The starting design is a 77-residue minibinder that lays its helix across a STAS/SEC14 domain-containing protein from Rhodocyclales, with two strands and a loop completing the interface.

Target sequence: MSHPPHGECKVYWCDQACFAVLQGSFNREGVLVMTATIQQAWRDAGQPTHWAHVMDLHQWQGGTESGFAASHDLLVWATSHGANAIIRIHTVGFLARVTENQGVFDGIEVPVITVSTREQAWEWLSANGFECEACKRLAAAGDCPVA

Starting binder sequence: GPLRLKVELESRDGDILTFKATDLDTGKEYEVKVNVSKDKPSVSMIAPEGDDEDKGIRVLLVFLEQKSPEIDKAFNA

This is the structural model for those sequences.
């Protein structure tokens, strides 16, 4: 059962953080495209064993149940490949709660942190042992990560 | 081409919002129920009989993109 991918994701790797900026609504196939993009960025970064998986969800608009299941699989892969923290940049709301109810974070044993802004994300990263100077420079310049 | 979807809130029963989503090119109608409770938030859809599964997914995704701000406001109220 295959469908055209839905949803957009821009990924960039800076120091010890992988920033994924999600836009729109995701089905399973859209999440798989995002997963492949993140996995390639991880390989390009030299397959690091200590990094943070950071998601900017301000423009994310939800997904299908199978999209949420695929998102869980991405987190399992990431935490098995050196992602030692997960950060959601997100306002607390309906979609954040639906994500939790869908079990996306079930069994994930690294810290899962929710913050409201990119600045808060890199403040947490700096305080918790993740280098992220490139993220700080982009935030200071007002630039969007990765086009 | 882009999906043209007209969405109308038809009723609210407690925390359950019931929307009618109409595909403006085909006239097909989809029922979307949104639970905005803090306990069990969810979205479910009933598609017309015989509808293409890919079409149902597209309708759901466009619905979410179109109505997410209103749903979030109701959830936070």

Binder Val34, Pro41, Val43, Ile71 and Phe75 gather around target Phe94, whose backbone hydrogen-bonds to binder Asp72. Earlier in the helix, binder Leu61 and Glu65 meet the target loops carrying Ser25 and Gln61, while the helix's first turns lie against target His3. All structures here are modelled, and every statement about binding is a prediction drawn from them rather than a measurement.

## Round 1: position 71

The substitution p.Ile71Phe enlarges a helix residue that rests against target Phe94. The variant underperforms the starting design in silico. It has no reliable bound pose, so crowding around Phe94 is only a possible explanation.

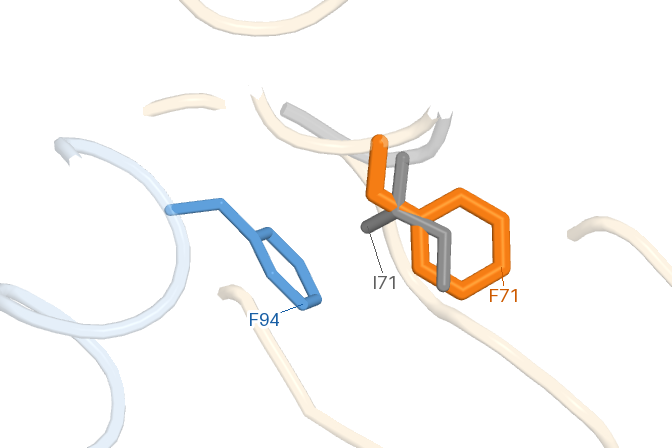
Close-up of p.Ile71Phe with target Phe94, showing the old side chain in gray, the new one in orange and the target in blue. Throughout, dashed lines are the polar contacts of just the one model drawn; the description keeps to bonds found in a majority of the models.

## Round 2: positions 61 and 64

This round pairs p.Leu61Gly with p.Leu64Phe. Leu61 contacts target His6, Ser25, Asn27, Gly63 and Thr64, and Leu64 also meets Gly63. Predicted affinity is far lower, and the binder's placement becomes uncertain. Glycine may empty a well-filled site and loosen the helix, but neither substitution is isolated.

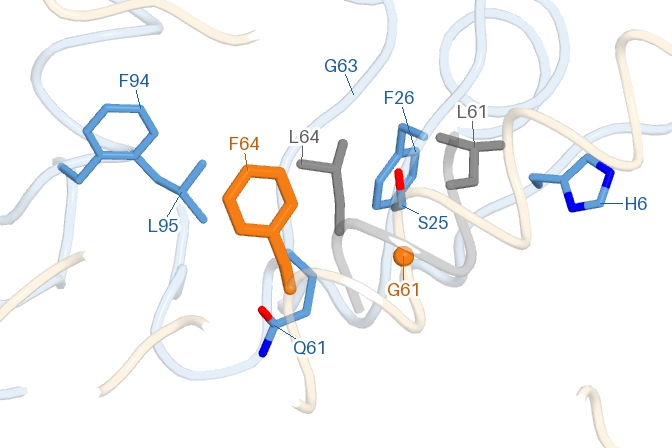
The p.Leu61Gly and p.Leu64Phe sites, with target residues including His6, Ser25 and Gly63.

## Round 3: positions 61 and 75

Here p.Leu61Phe replaces the same leucine, while p.Phe75Leu removes a ring lying on target Gly93, Phe94 and Arg97. The pair is far inferior by the score. No dependable pose emerges; excess bulk at 61, lost coverage at 75, or both could be responsible.

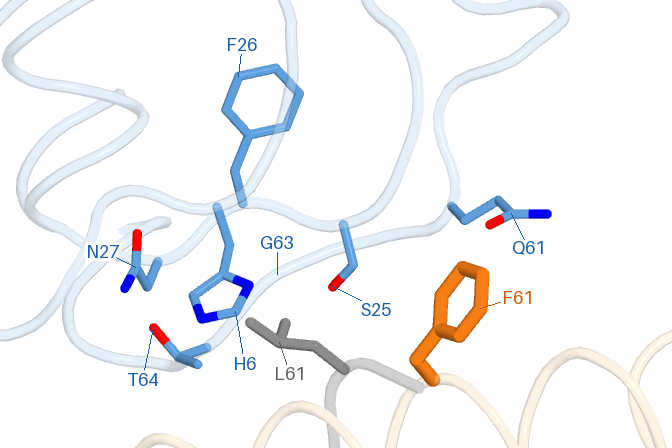
The p.Leu61Phe site amid target residues including His6, Ser25, Asn27 and Thr64.

## Round 4: positions 54 and 75

With p.Asp54Lys, a residue hydrogen-bonded to target His3 reverses charge, and p.Phe75Val shortens the side chain covering target Phe94. The modelled interaction gets much weaker. The pose is too uncertain to show why, although valine has less reach than phenylalanine and suits helices less well.

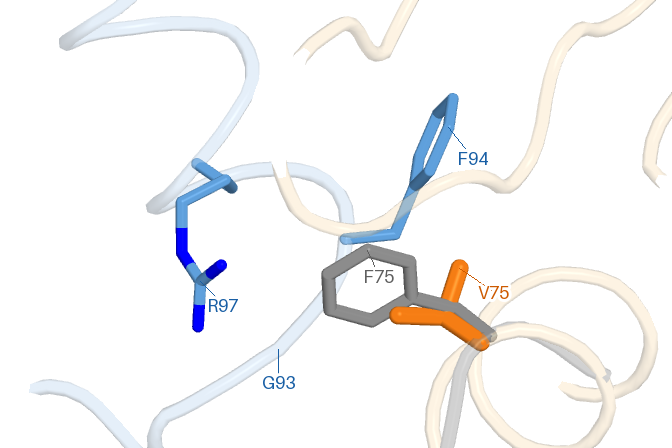
The p.Phe75Val site laid onto the earlier design's pose, beside target Gly93, Phe94 and Arg97.

## Round 5: position 41

The loop substitution p.Pro41Ala replaces a proline touching target Phe94, Arg97 and Val98. Predicted affinity is higher, and this variant becomes the incumbent. Ala41 keeps the Phe94 and Arg97 contacts, and its backbone hydrogen-bonds to target Asn101. Unlike proline, alanine has an amide hydrogen and lets the loop adjust, which may permit this bond and outweigh the loss of binder Leu61's backbone bond to target Ser25.

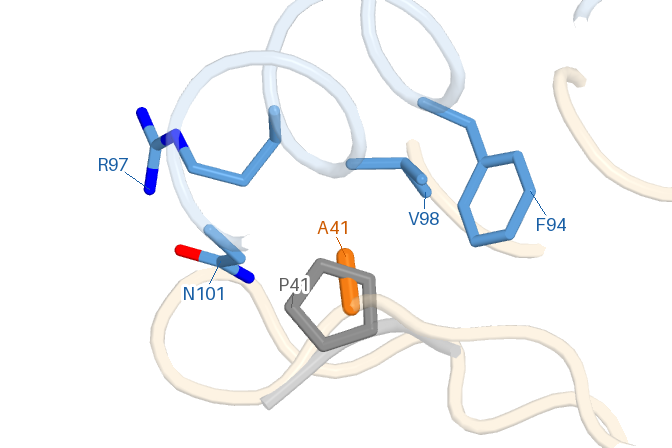
The p.Pro41Ala site with target Phe94, Arg97, Val98 and Asn101.

## Round 6: position 67

On the helix, p.Lys67Leu changes a residue with no lasting target contact. It is predicted to be harmful. Leu67 also stays off the target. Binder Asp54 gains packing against target His3, but binder Ser68 and Asp72 lose hydrogen bonds to target Gln61 and Gly93 respectively, suggesting an indirect effect on how the helix sits.

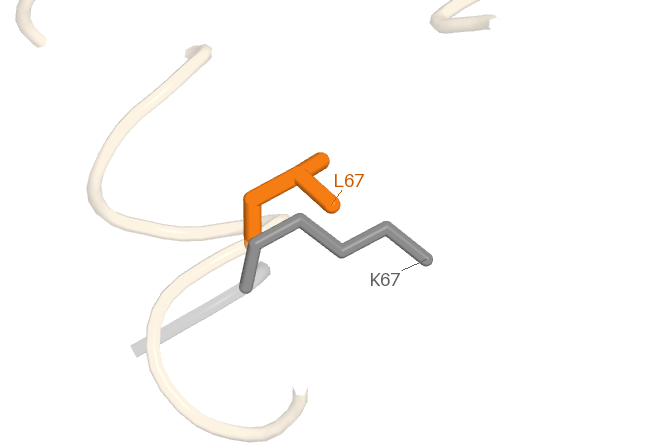
The p.Lys67Leu site, with no target residue near enough to draw.

## Round 7: positions 61 and 64

Next, p.Leu61Phe accompanies p.Leu64Val. In the incumbent, Leu61 sits against target His6, Ser25 and Gly63, while Leu64 grazes the same loops. The variant underperforms greatly in silico and cannot be placed with confidence. Both variants carrying Phe61 fare poorly, suggesting limited room, though each includes a second change.

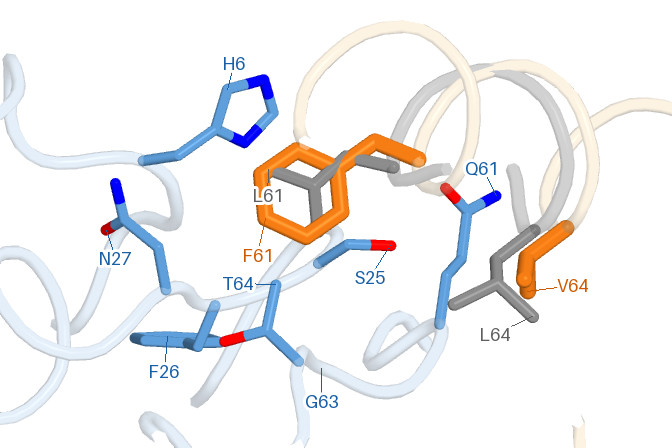
The p.Leu61Phe and p.Leu64Val sites near target residues including His6, Ser25, Gln61 and Gly63.

## Round 8: position 72

The substitution p.Asp72Met removes a carboxylate that contacts target Val92 and hydrogen-bonds to the backbone of Gly93 and Phe94. Predicted affinity is much lower. Methionine touches all three but makes neither bond, and binder Ser68 loses its bond too. Aspartate probably caps the exposed amides at the start of the target helix, which hydrophobic packing cannot replace.

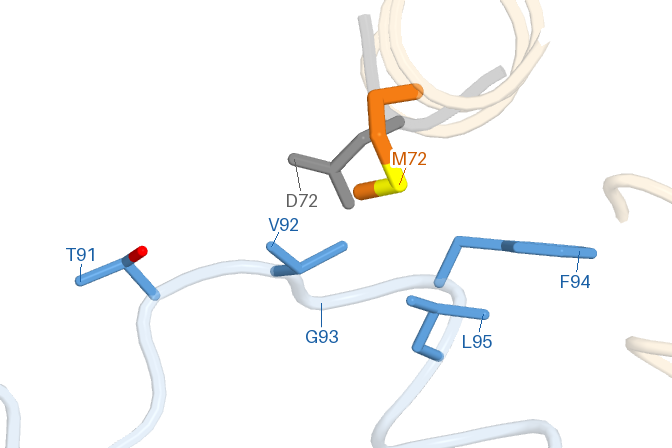
The p.Asp72Met site beside target Thr91 through Leu95.

## Round 9: position 75

In p.Phe75Pro, proline replaces the ring resting on target Gly93, Phe94 and Arg97. The result is markedly inferior by the score. Pro75 makes no persistent target contact, and binder Lys38 and Ser68 lose their hydrogen bonds to the target. Lost aromatic packing and a disturbed helix end probably both contribute.

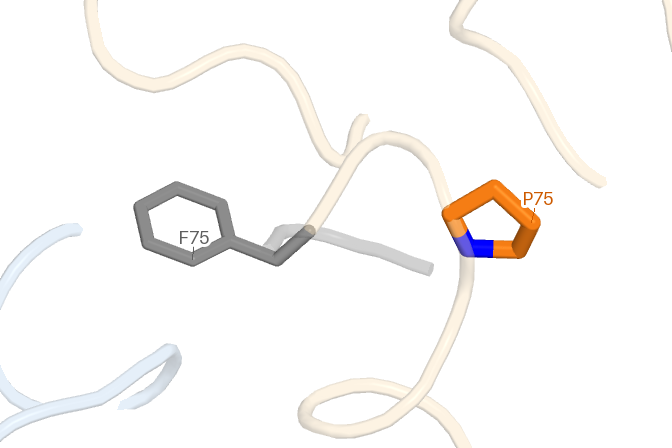
The p.Phe75Pro site, with the old binder laid onto the new pose and no target residue in drawing range.

## Round 10: positions 19 and 41

Here p.Phe19Tyr alters a strand residue off the interface, and p.Ala41Pro replaces the alanine bonded to target Asn101. Together they are predicted to be very harmful. Proline regains target Val98 but gives up the Asn101 bond, and binder Ser68's bond also disappears. Undoing round 5 likely explains part of the drop; Tyr19 remains off the target, and its share is unclear.

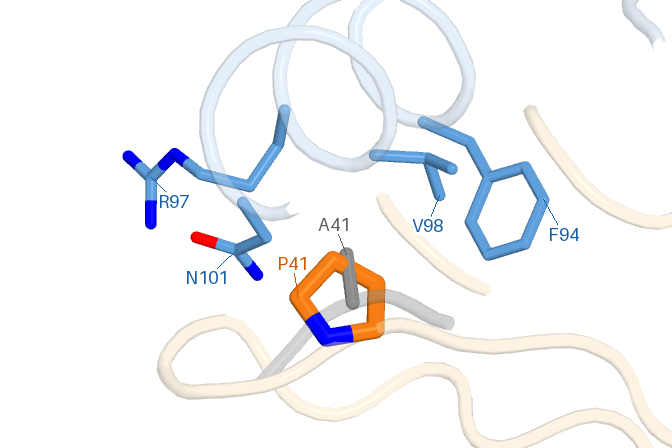
The p.Ala41Pro site with target Phe94, Arg97, Val98 and Asn101.

## Round 11: positions 35 and 64

This round combines p.Asn35Asp and p.Leu64Tyr. Asn35 brushes target Phe94, and Leu64 lightly touches target Ser25, Gln61 and Gly63. Predicted affinity is about unchanged, so the incumbent stays. Asp35 remains peripheral, while Tyr64 reaches target Leu95 and binder Ser68 loses its bond, changes that may offset each other.

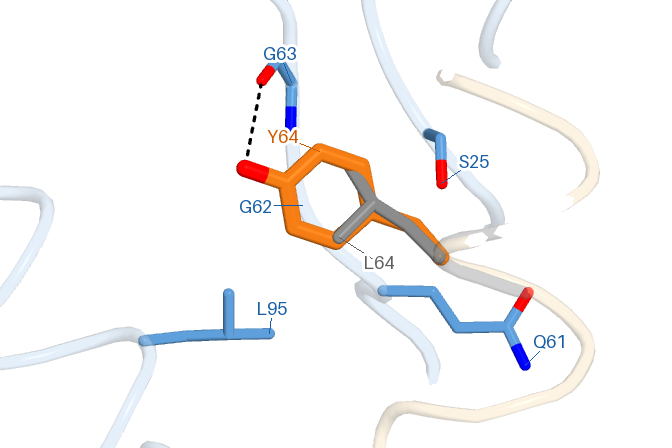
The p.Leu64Tyr site with target Ser25, Gln61, Gly62, Gly63 and Leu95.

## Round 12: position 68

With p.Ser68Ile, a hydrophobic side chain replaces the serine hydrogen-bonded to target Gln61. The modelled interaction gets much stronger, and the substitution is carried forward. Ile68 nestles against target Val92, Phe94 and Leu95, and binder Asp72 gains packing on Phe94. Burying this nonpolar patch appears to be worth far more than the serine's bond.

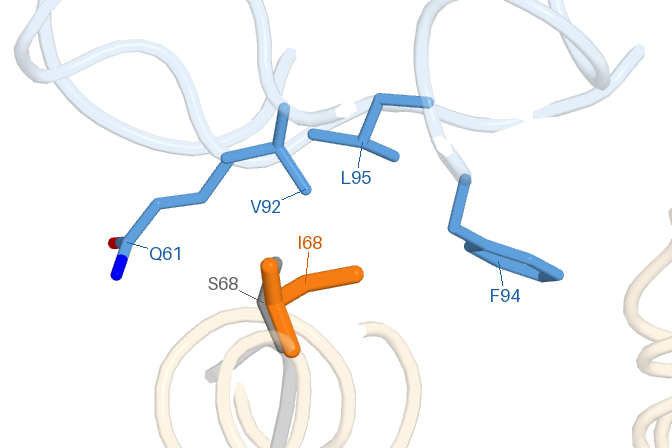
The p.Ser68Ile site with target Gln61, Val92, Phe94 and Leu95.

## Round 13: position 72

The substitution p.Asp72Ser shortens the residue that touches target Val92 and Phe94 and bonds to the Gly93 and Phe94 backbone. It underperforms the new incumbent in silico. Ser72 only skims Val92, and binder Glu65 loses its bond to the backbone of target Ser25. Though polar, serine seems too short to cap the target helix, and it lacks aspartate's charge.

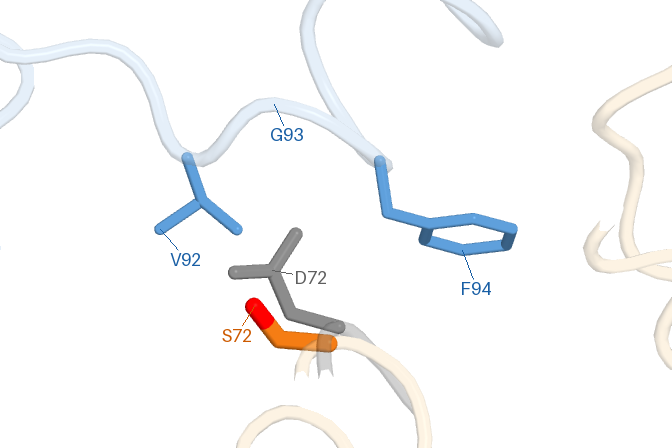
The p.Asp72Ser site beside target Val92, Gly93 and Phe94.

## Round 14: position 42

On a strand, p.Ser42Asn lengthens a residue in slight contact with target Phe94 and Val98. It is predicted to be harmless but brings no gain and is not kept. Asn42 hydrogen-bonds to target Gln102, perhaps merely replacing bonds to water.

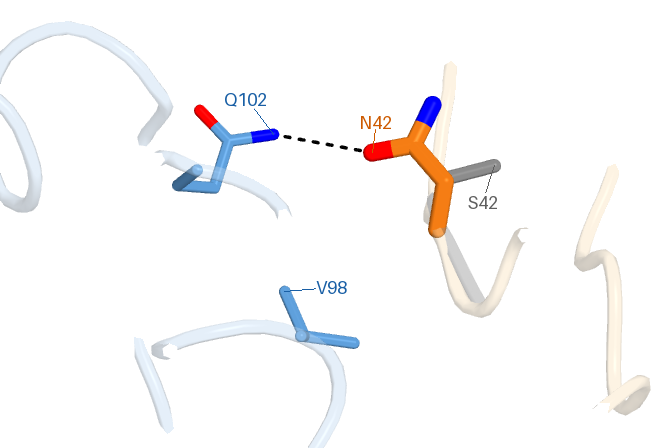
The p.Ser42Asn site with target Val98 and Gln102.

## Round 15: position 60

In p.Leu60Phe, a ring replaces a leucine that just reaches target Thr64. The variant is about level by the score, leaving the incumbent in place. Phe60 sits more fully on Thr64 and nearby helix residues gain contacts, but binder Ile68 loses target Val92, possibly an even trade.

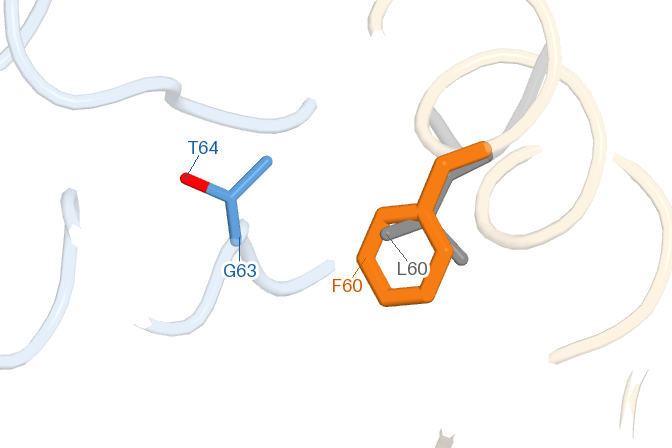
The p.Leu60Phe site with target Gly63 and Thr64.

## Round 16: position 35

The substitution p.Asn35Leu replaces the polar strand residue at the edge of target Phe94. Predicted affinity is far lower, with no trustworthy pose to explain it. Since aspartate is tolerated in round 11, this position may need a polar side chain.

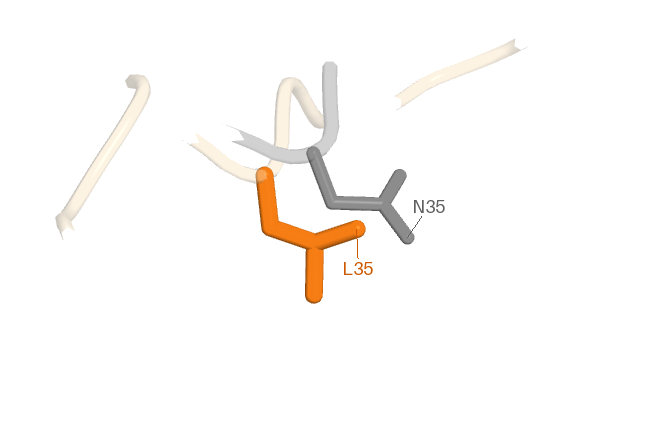
The p.Asn35Leu site laid onto the earlier design's pose, with no target residue close enough to draw.

## Round 17: positions 38 and 54

Here p.Lys38Pro comes with p.Asp54Tyr. Lys38 bonds through its backbone to target Arg97, and Asp54 now only grazes target His3 and Pro4. The pair outperforms the incumbent in silico, and both are kept. Pro38 preserves the backbone bond, while Tyr54 lies against target His3, Pro4 and His6 and hydrogen-bonds to His6. Binder Leu61 and Glu65 gain bonds to target Ser25, though binder Glu53 leaves His3. Tyrosine's reach and a stiffer loop could each help, and their effects are not separated.

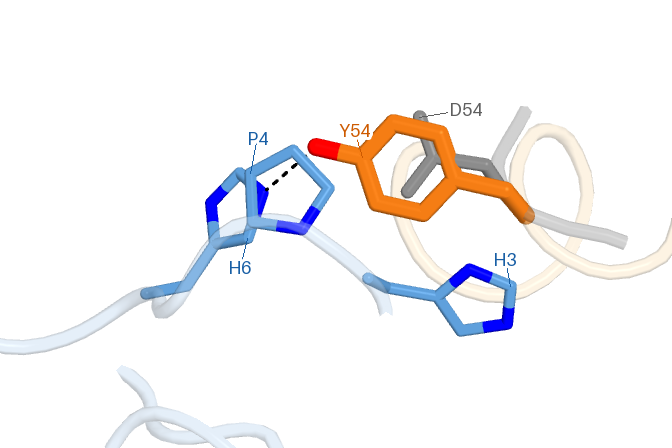
The p.Asp54Tyr site with target His3, Pro4 and His6.

## What this target wants

The best design carries p.Lys38Pro, p.Pro41Ala, p.Asp54Tyr and p.Ser68Ile. Its interface is confidently modelled, and its predicted affinity is far higher than the starting design's.

Final binder sequence: GPLRLKVELESRDGDILTFKATDLDTGKEYEVKVNVSPDKASVSMIAPEGDDEYKGIRVLLVFLEQKIPEIDKAFNA

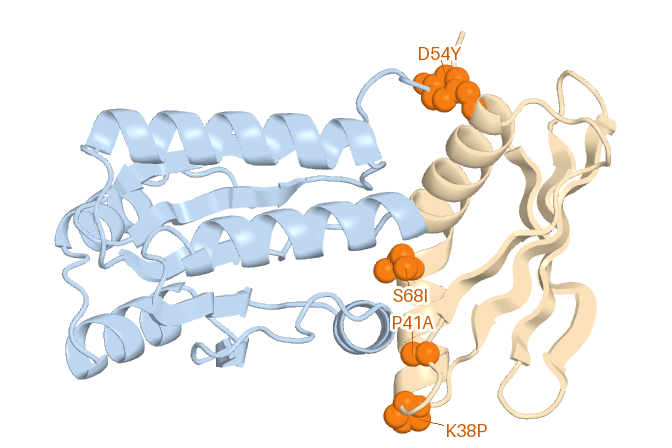
The whole final complex, with the target in pale blue, the binder in pale orange and side chains that differ from the start as orange spheres.

The predictions favor a hydrophobic enclosure for target Phe94, built from binder Val34, Ala41, Val43, Ile68, Ile71 and Phe75, with isoleucine at 68 giving the largest gain. Around it, they favor aspartate at binder position 72 to meet the target helix's backbone, and a loop whose own backbone can bond to target Arg97 and Asn101. At the other end, they support keeping binder Leu61 and Glu65 beside target Ser25, and Tyr54, tested only alongside Pro38, against the target's N-terminal histidines.

On the binder, the predictions argue against proline at 41 or 75, phenylalanine at 71, leucine at 35 or 67, and methionine or serine at 72. Resizing Leu61 or making Phe75 aliphatic also looks risky, though that evidence comes from paired substitutions. Added peripheral contacts at 42, 60 and 64 bring no predicted gain in the variants tried.